The target is a DUF1090 domain-containing protein from Alphaproteobacteria.

Target sequence: MKMLFQTASVAAFCSLALSSITHAQSADYIAKRLTQIDANIAKFEMKMDEAGCASAEAADLIAMCERLAGRISAHTARKASYEAGVPADYSNKKVKRLNRELTKLEQKIEMLKEKLAALDTDDAEYEEMRAKFERKIAYREAKAERIRENLSSIMAERPTAE

Starting binder: DEEEEDDDEDALLELQMENPAVFAAVALGDVDFLKSPAGKAVAARYRELAEKLGIDPAEELEDWLPGDFDIDDFESSEIADIFFGEDGELYAV

A model of the two together, with the target as the first chain:
């Protein structure tokens, strides 16, 4: 029997529902994102100036400057996307990715549980193998729980525009 | 069928959970922020595992972070503090 307060049917239903979530971004959300993007570009430009990137000669300074420039380039591309009216599918892409990753984790966890249950308890290596599979399951369950929290936060926080 | 890929995945997950500041720094490409030899060694091991598994550290970090969080909005230490709690300062020394 499934646990009472968890309402396992809700969790399973939420997994199915999340695979079909679609929403549009409001003009207010887009304006907020553009403001954040501009602030981030300014922050990275200031870091490049303070570090002396224009005259960098040391290898590790050059590498840091290249990473800062890469972050500016990524933000500039994201800004251009919002300005061009390319859709608010950024959050839909994240939800789609998270659902795909969650499905893969759940399938792997089920396979590991089947292998754990199939272990021969009379085997000399039983305790070592049991601990190994339990660790593999625990790591993956921790990530799956974080992804479920992530998906739930997206659903609760995003304004929807019709 | 051996499990070498599963063992590499286990090691990567363990590194992420035990070393959140290193995880954030590698994901942001900010490894020069890690000043201690121990922090740099963990970062090198994490990058090696991620490359072997074909995992993009930035995408991996976003899977762990709640909501509409954009990792490019934050510094490595901020992400470590916000999402991994009070152990987010571990690598700086």
């Amino acid at each position: 029997m499934k646990m009472l307060f968890q309402t396992a049917s809700v969790a399973a239903f939420c997994s199915l529902a999340l695979s079909s979530i679609t929403h549009a971004q409001s003009a207010d959300y887009i304006a907020k994102r553009l403001t954040q993007i501009d602030a981030n570009i300014a922050k990275f430009e200031m870091k490049m100036d303070e570090a002396g990137c224009a005259s960098a000669e040391a290898a590790d300074l050059i590498a840091m400057c290249e990473r800062l420039a890469g972050r500016i380039s990524a933000h500039t591309a994201r800004k251009a996307s919002y300005e061009a009216g390319v859709p608010a599918d950024y959050s839909n892409k994240k939800v789609k990715r998270l659902n795909r990753e969650l499905t893969k984790l759940e399938q792997k966890i089920e396979m590991l549980k089947e292998k754990l249950a199939a272990l021969d308890t009379d085997d000399a290596e039983y305790e070592e193998m049991r601990a190994k599979f339990e660790r593999k399951i625990a790591y993956r369950e921790a990530k799956a729980e974080r992804i479920r929290e992530n998906l739930s936060s997206i659903m609760a926080e995003r304004p929807t525009a019709e | 069928d051996e499990e070498e890929e599963d063992d590499d995945e286990d090691a990567l997950l363990e590194l992420q959970m035990e070393n959140p500041a290193v995880f954030a720094a590698v994901a942001l490409g900010d490894v020069d922020f890690l000043k201690s030899p121990a922090g740099k060694a963990v970062a090198a091991r994490y990058r090696e595992l991620a490359e072997k598994l074909g995992i993009d550290p930035a995408e991996e970090l976003e899977d762990w972070l709640p909501g509409d969080f954009d990792i490019d909005d934050f510094e490595s230490s901020e992400i470590a503090d916000i999402f991994f709690g009070e152990d987010g300062e571990l690598y700086a020394v």

Every structure and outcome here is computed, and none has been measured in a laboratory.

## Step 1: Positions 9, 28, 63 and 65

Does p.Glu9Asp/p.Leu28Gln/p.Asp63Glu/p.Leu65Ala in the binder damage the interface?

Prediction: Yes, binding likely suffers badly. Originally, binder Glu9 pairs with target Arg140, Asp63 with target Arg97 and Lys143, and Leu65's backbone with target Asn150. The variant has no reliable placement, so the cause is unclear. The starting binder remains the working design.

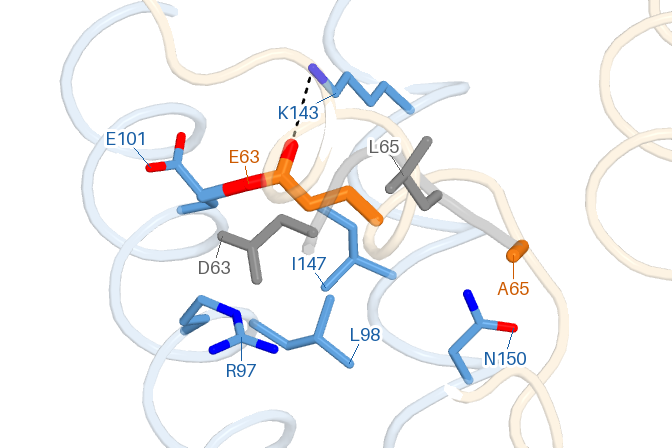
Binder swaps p.Asp63Glu/p.Leu65Ala near target Arg97, Lys143 and Asn150, with old side chains gray, new ones orange and target residues blue. Dashes in these pictures mark polar contacts in a single prediction; the description keeps to bonds found in a majority of the models.

## Step 2: Position 13

Does p.Leu13Glu, in the first helix, make a better or worse binder?

Prediction: A much worse one. Binder Leu13 rests against target Tyr139, and with glutamate no dependable complex emerges. A charged group probably suits that aromatic surface poorly.

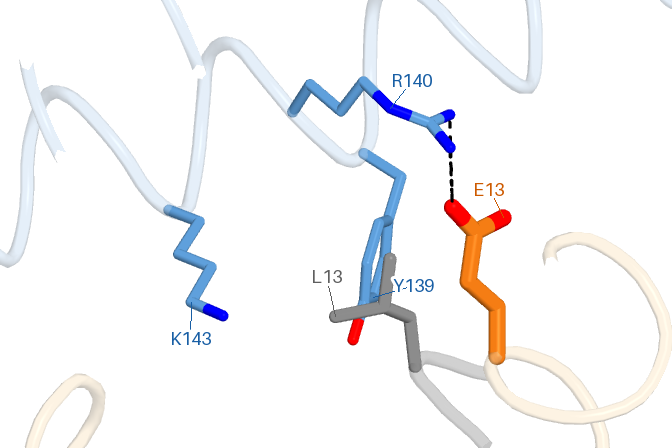
Swap p.Leu13Glu beside target Tyr139, Arg140 and Lys143.

## Step 3: Positions 30 and 62

Does p.Asp30Asn/p.Glu62Arg reduce affinity?

Prediction: Yes, it reduces it. Binder position 30 makes no lasting contact either way. Arg62 gains a backbone hydrogen bond to target Lys94, which Glu62 only grazes, while binder Asp63 loses target Lys143 and Ile147. Added positive charge may be unwelcome on this basic surface.

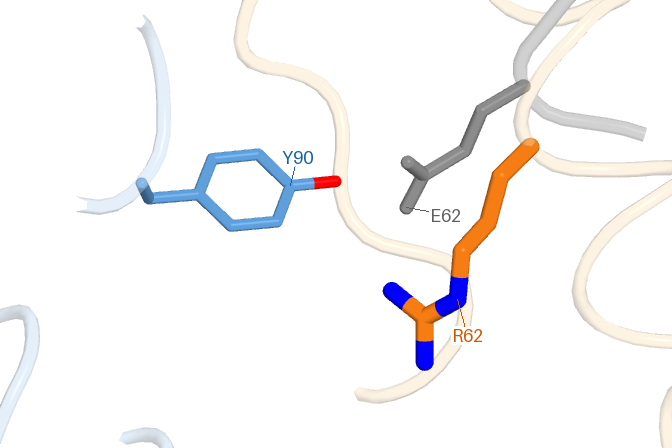
Swap p.Glu62Arg with target Tyr90.

## Step 4: Position 74

Would p.Phe74Ala, in the fifth helix, raise or lower binding?

Prediction: Neither, most likely, and it is not kept. The binder loses a backbone hydrogen bond to target Arg71, and the ring appears dispensable. Binder Asp63 sheds the same contacts as in step 3, so their loss alone hardly explains that decline.

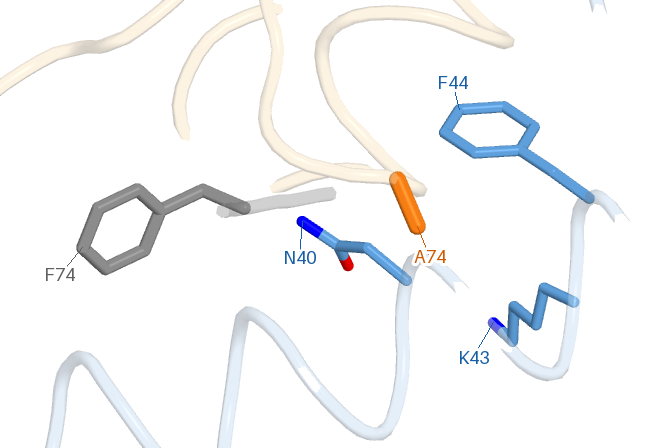
Swap p.Phe74Ala near target Asn40, Lys43 and Phe44, with the old binder overlaid on the new pose.

## Step 5: Positions 17 and 63

Does p.Met17Leu/p.Asp63Leu harm the interface?

Prediction: No, it likely benefits binding, and both swaps enter the working design. Binder Leu17 keeps methionine's contacts with target Tyr139 and Ala142. Leu63 gives up aspartate's salt bridges and nestles against target Arg97, Leu98 and Glu101. Removing a like charge beside Glu101 plausibly helps, though neither swap is tested alone.

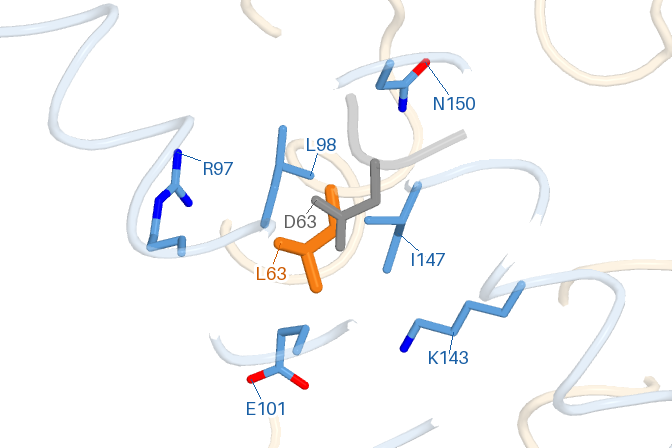
Swap p.Asp63Leu among target Arg97, Leu98, Glu101 and Lys143.

## Step 6: Position 73

Is the binder better or worse with p.Asp73Glu?

Prediction: Neither; it stays comparable, and the working design stands. Binder Asp73 pairs with target Arg33 and Arg78. The longer glutamate keeps Arg78 and exchanges Arg33 for contact with target His75, apparently an even trade.

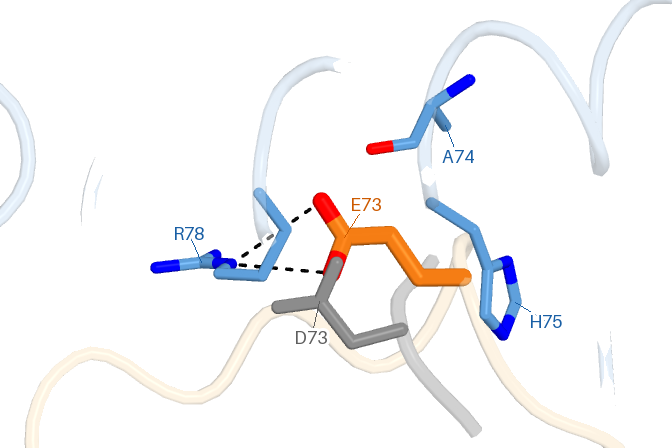
Swap p.Asp73Glu near target His75 and Arg78, with the old binder overlaid on the new pose.

## Step 7: Positions 9, 66, 67 and 83

Does p.Glu9Lys/p.Pro66Lys/p.Gly67Leu/p.Phe83Glu weaken affinity?

Prediction: Yes, sharply, leaving no trustworthy pose. Lysine replaces the acid that pairs with target Arg140. Binder Gly67 bonds through its backbone to target Lys94, and replacing it and Pro66 may distort their loop. The swaps' effects cannot be separated.

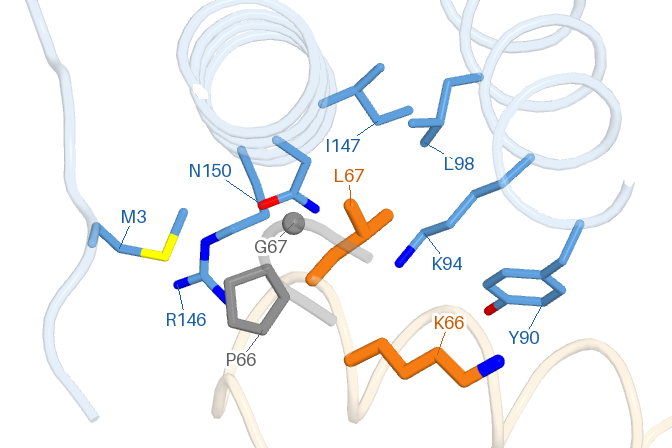
Swaps p.Pro66Lys/p.Gly67Leu near target Tyr90, Lys94 and Asn150, with the variant overlaid on the earlier pose.

## Step 8: Positions 63, 68, 71 and 75

Should p.Leu63Ala/p.Asp68Gly/p.Ile71Val/p.Glu75Ser raise or lower binding?

Prediction: Lower it greatly, with no convincing complex. Binder Ile71 and Glu75 have no persistent partners, but Leu63 covers target Leu98 and Asp68 leans on target Tyr29. Trimming those two side chains may remove needed packing.

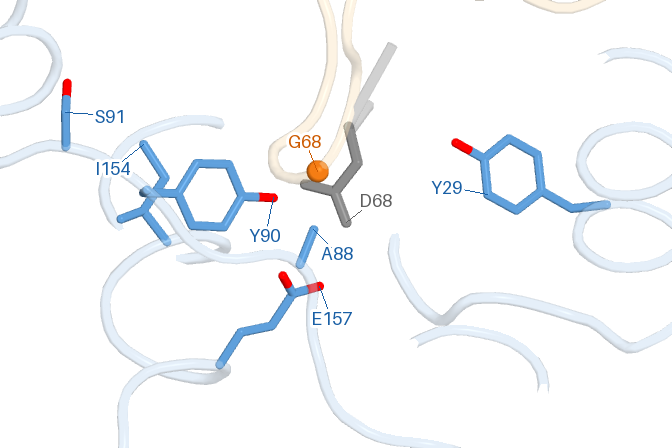
Swap p.Asp68Gly near target Tyr29, Ser91 and Ile154.

## Step 9: Positions 69, 72, 73 and 76

Does the interface suffer from p.Phe69Leu/p.Asp72Gln/p.Asp73Glu/p.Ser76Asp?

Prediction: No, binding likely improves, and all four are carried forward. The binder shifts, with Leu69 retaining a backbone bond to target Lys94 but losing one to Tyr90. Binder Gln72 gains target His75, Glu73 holds Arg78 and trades Arg33 for Asn40, and Asp76 reaches Lys43. Since p.Asp73Glu alone changes little, the gain probably needs at least one companion swap.

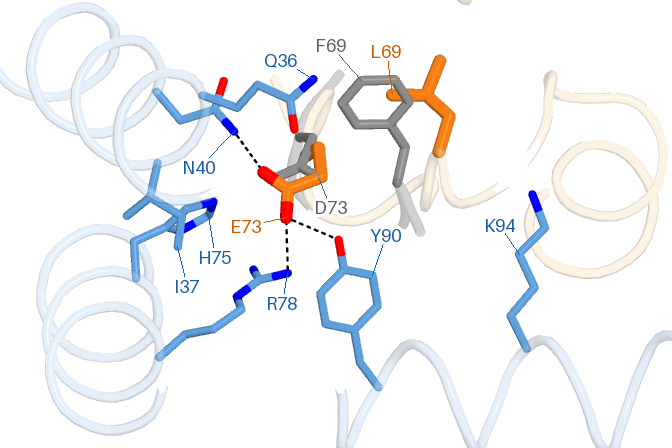
Swaps p.Phe69Leu/p.Asp73Glu near target Asn40, Arg78 and Lys94.

## Step 10: Positions 13 and 84

Does p.Leu13Val/p.Phe84Leu give a better or worse binder?

Prediction: A worse one. Binder Leu13 now spans target Tyr139, Arg140 and Lys143, whereas the shorter valine reaches only Tyr139. Binder Leu17 also loses target Ala142. Position 84 has no steady partner, so thinner packing along the first helix seems the likelier cause.

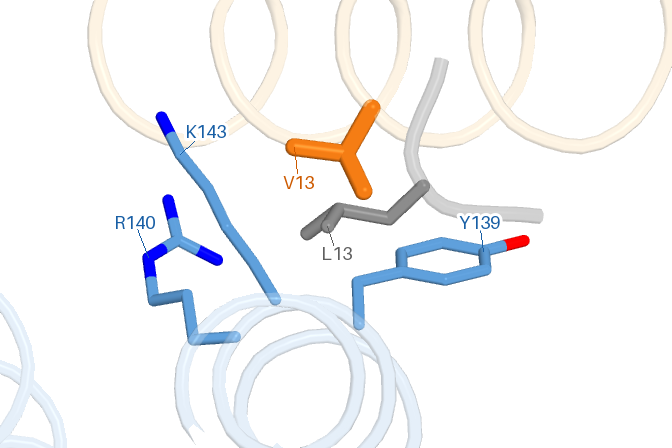
Swap p.Leu13Val beside target Tyr139, Arg140 and Lys143.

## Step 11: Positions 9, 17, 59 and 64

Does p.Glu9Met/p.Leu17Phe/p.Glu59Tyr/p.Trp64Glu cost affinity?

Prediction: Yes, affinity falls. In a shifted pose, binder Phe17 packs more widely and Tyr59 hydrogen-bonds to target Arg100 and Glu101. However, the binder's salt bridges from positions 9 and 59 vanish, and Glu64 replaces tryptophan's packing on target Lys143 and Arg146 with charge pairing. The new contacts apparently fail to compensate.

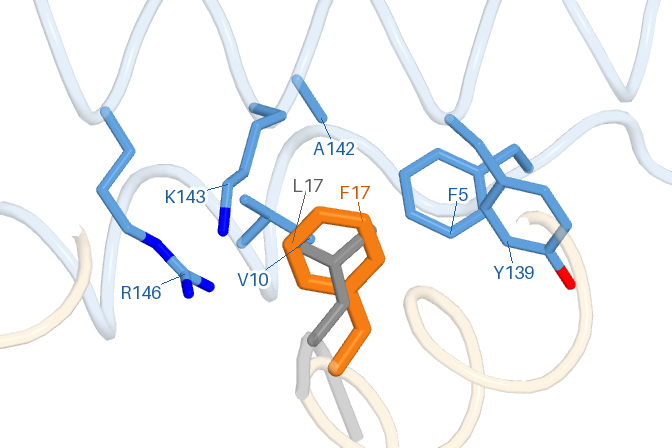
Swap p.Leu17Phe near target Tyr139, Ala142 and Arg146, with the old binder overlaid on the new pose.

## Step 12: Position 84

Would p.Phe84Leu alone raise or lower binding?

Prediction: Raise it greatly, and it joins the working design. Neither side chain in this sixth-helix position steadily touches the target, yet binder Asp68 gains hydrogen bonds to target Tyr29 and Tyr82, and Gln72 meets target Arg71. The effect seems indirect, perhaps through the binder's own packing. It also implicates Val13 in step 10's decline.

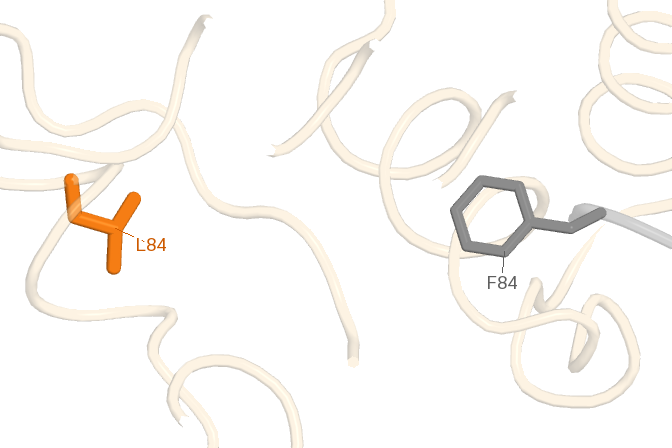
Swap p.Phe84Leu, with the old binder overlaid on the new pose and no target residue close enough to draw.

## Step 13: Positions 59 and 62

Does p.Glu59Ala/p.Glu62Asp damage the interface?

Prediction: Yes, likely severely. Binder position 59 loses its backbone bond to target Arg97, although Asp62 keeps its salt bridge there and adds one to Lys94. The pose moves, drawing binder Asp68 away from target Tyr29 and toward the like-charged Glu157, which may outweigh the added bridge.

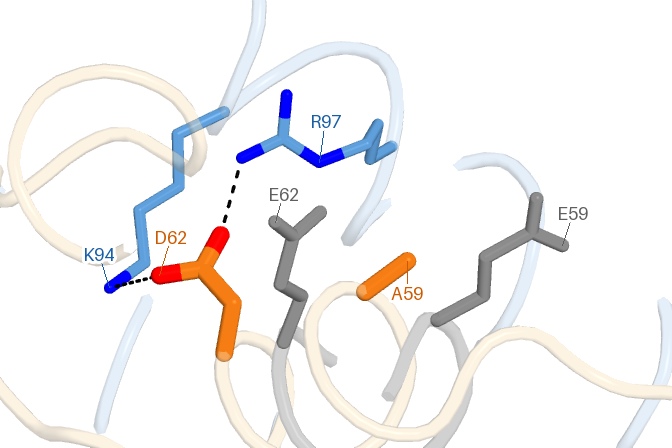
Swaps p.Glu59Ala/p.Glu62Asp beside target Lys94 and Arg97.

## Step 14: Position 13

In the current working design, does p.Leu13Glu make a better or worse binder?

Prediction: A far worse one. Glutamate still touches target Tyr139 and pairs with Arg140, but loses leucine's packing on Arg140 and Lys143. As the pose shifts, binder Asp7 and Asp10 lose salt bridges to target Lys136 and Arg140, respectively. The new acid may simply compete for an arginine already served.

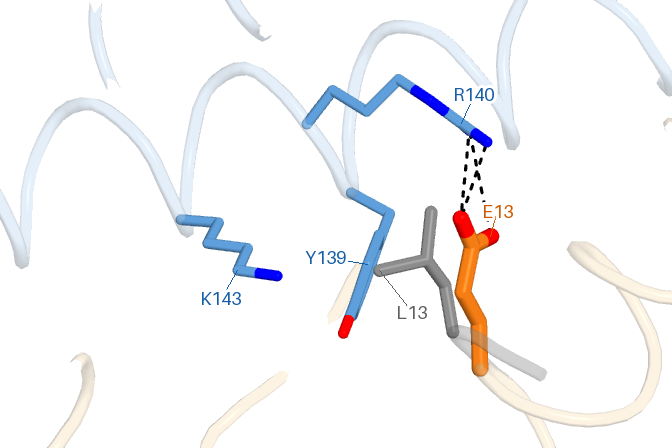
Swap p.Leu13Glu against target Tyr139, Arg140 and Lys143.

## Step 15: Positions 82 and 86

Does p.Ile82Val/p.Glu86Met reduce affinity?

Prediction: Yes, substantially. Neither binder position holds the target before or after, so direct contacts do not explain this. The binder repositions, and its Asp68 loses target Arg33 and Tyr82 while approaching Glu157.

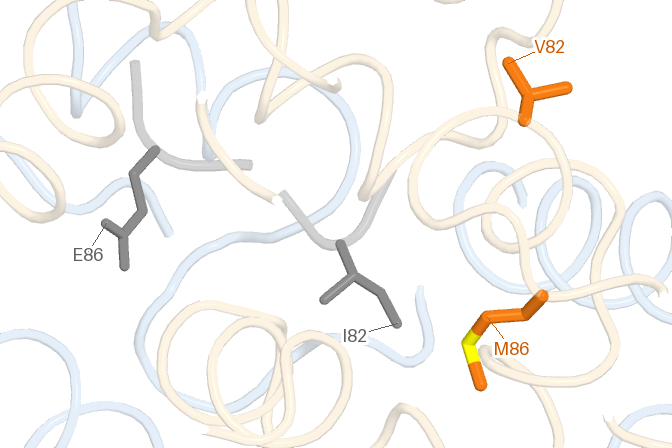
Swaps p.Ile82Val/p.Glu86Met, with the old binder overlaid on the new pose and no target residue close enough to draw.

## Step 16: Positions 13, 59, 72 and 77

Would binding rise or fall with p.Leu13Met/p.Glu59Asp/p.Gln72Glu/p.Ser77Gly?

Prediction: Fall steeply, most likely. Binder Met13 misses target Lys143, Asp59 only brushes Arg97, and Glu72 loses glutamine's packing on Arg71. Glycine at 77 may loosen the fifth helix, and binder Asp68 again loses packing on target Tyr29. No single swap can be blamed.

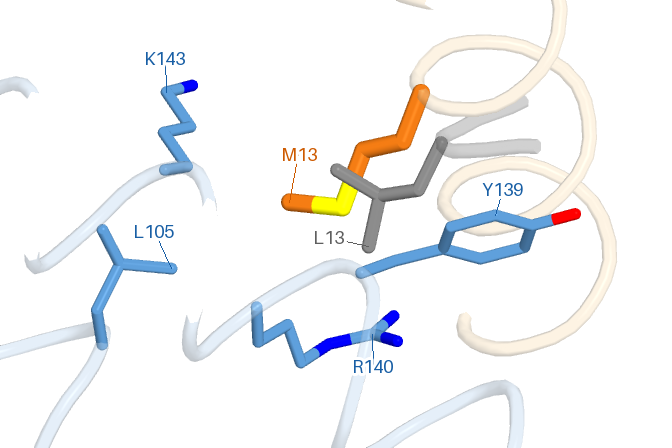
Swap p.Leu13Met beside target Tyr139, Arg140 and Lys143.

## Step 17: Positions 63 and 73

Does p.Leu63Met/p.Glu73Asp hurt the interface?

Prediction: Yes, binding likely drops markedly. Binder Met63 keeps leucine's partners, while the shorter Asp73 retains target Arg78 but loses Arg33 and His75. Binder Asp68 also loses Arg33. Glutamate's reach may matter now, but the two acids are comparable in step 6, so methionine could contribute.

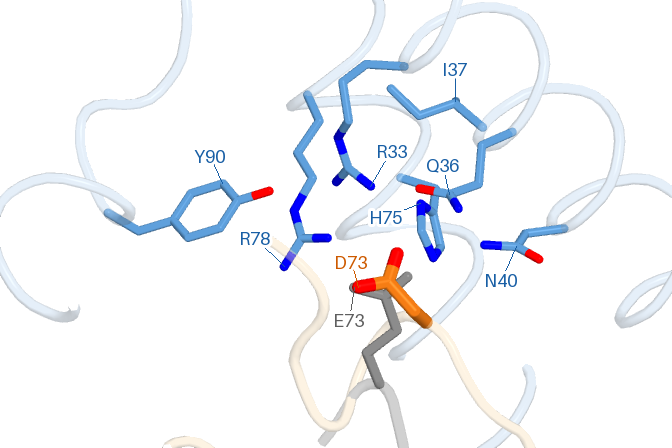
Swap p.Glu73Asp near target Arg33, His75 and Arg78.

## What the predictions favor

The best design comes from step 12 and carries p.Met17Leu/p.Asp63Leu/p.Phe69Leu/p.Asp72Gln/p.Asp73Glu/p.Ser76Asp/p.Phe84Leu. Its predicted binding far exceeds the starting binder's, with a confidently modelled interface.

Final binder: DEEEEDDDEDALLELQLENPAVFAAVALGDVDFLKSPAGKAVAARYRELAEKLGIDPAEELELWLPGDLDIQEFEDSEIADIFLGEDGELYAV

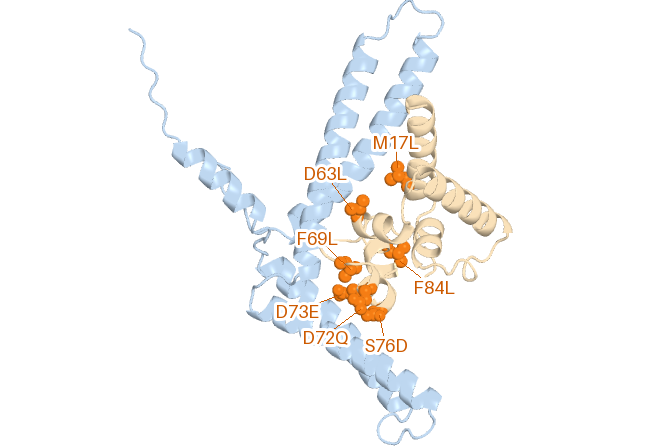
The final complex, with the target pale blue, the binder pale orange and side chains changed from the start as orange spheres.

The predictions favor acidic side chains surrounding nonpolar anchors on this basic target. Binder acids at 3, 6, 7, 9 and 10 meet target Lys132, Lys108, Lys136 and Arg140, while those at 60, 62, 70, 73 and 76 meet Lys143, Arg97, Arg78, Arg33 and Arg71.

Binder Leu13 and Leu17 cover target Tyr139, Leu63 fits beside Leu98 and Glu101, and Trp64 lies against Lys143 and Arg146. The binder's loop holds target Lys94 and Asn150 through its backbone, and Tyr29, Arg33 and Tyr82 through Asp68. Leucine is favored at 84 despite making no steady contact.

The predictions disfavor charging or shortening Leu13 and, less certainly, adding positive charge, placing acids near target Glu101 or Glu157, or dislodging Asp68, even through distant swaps.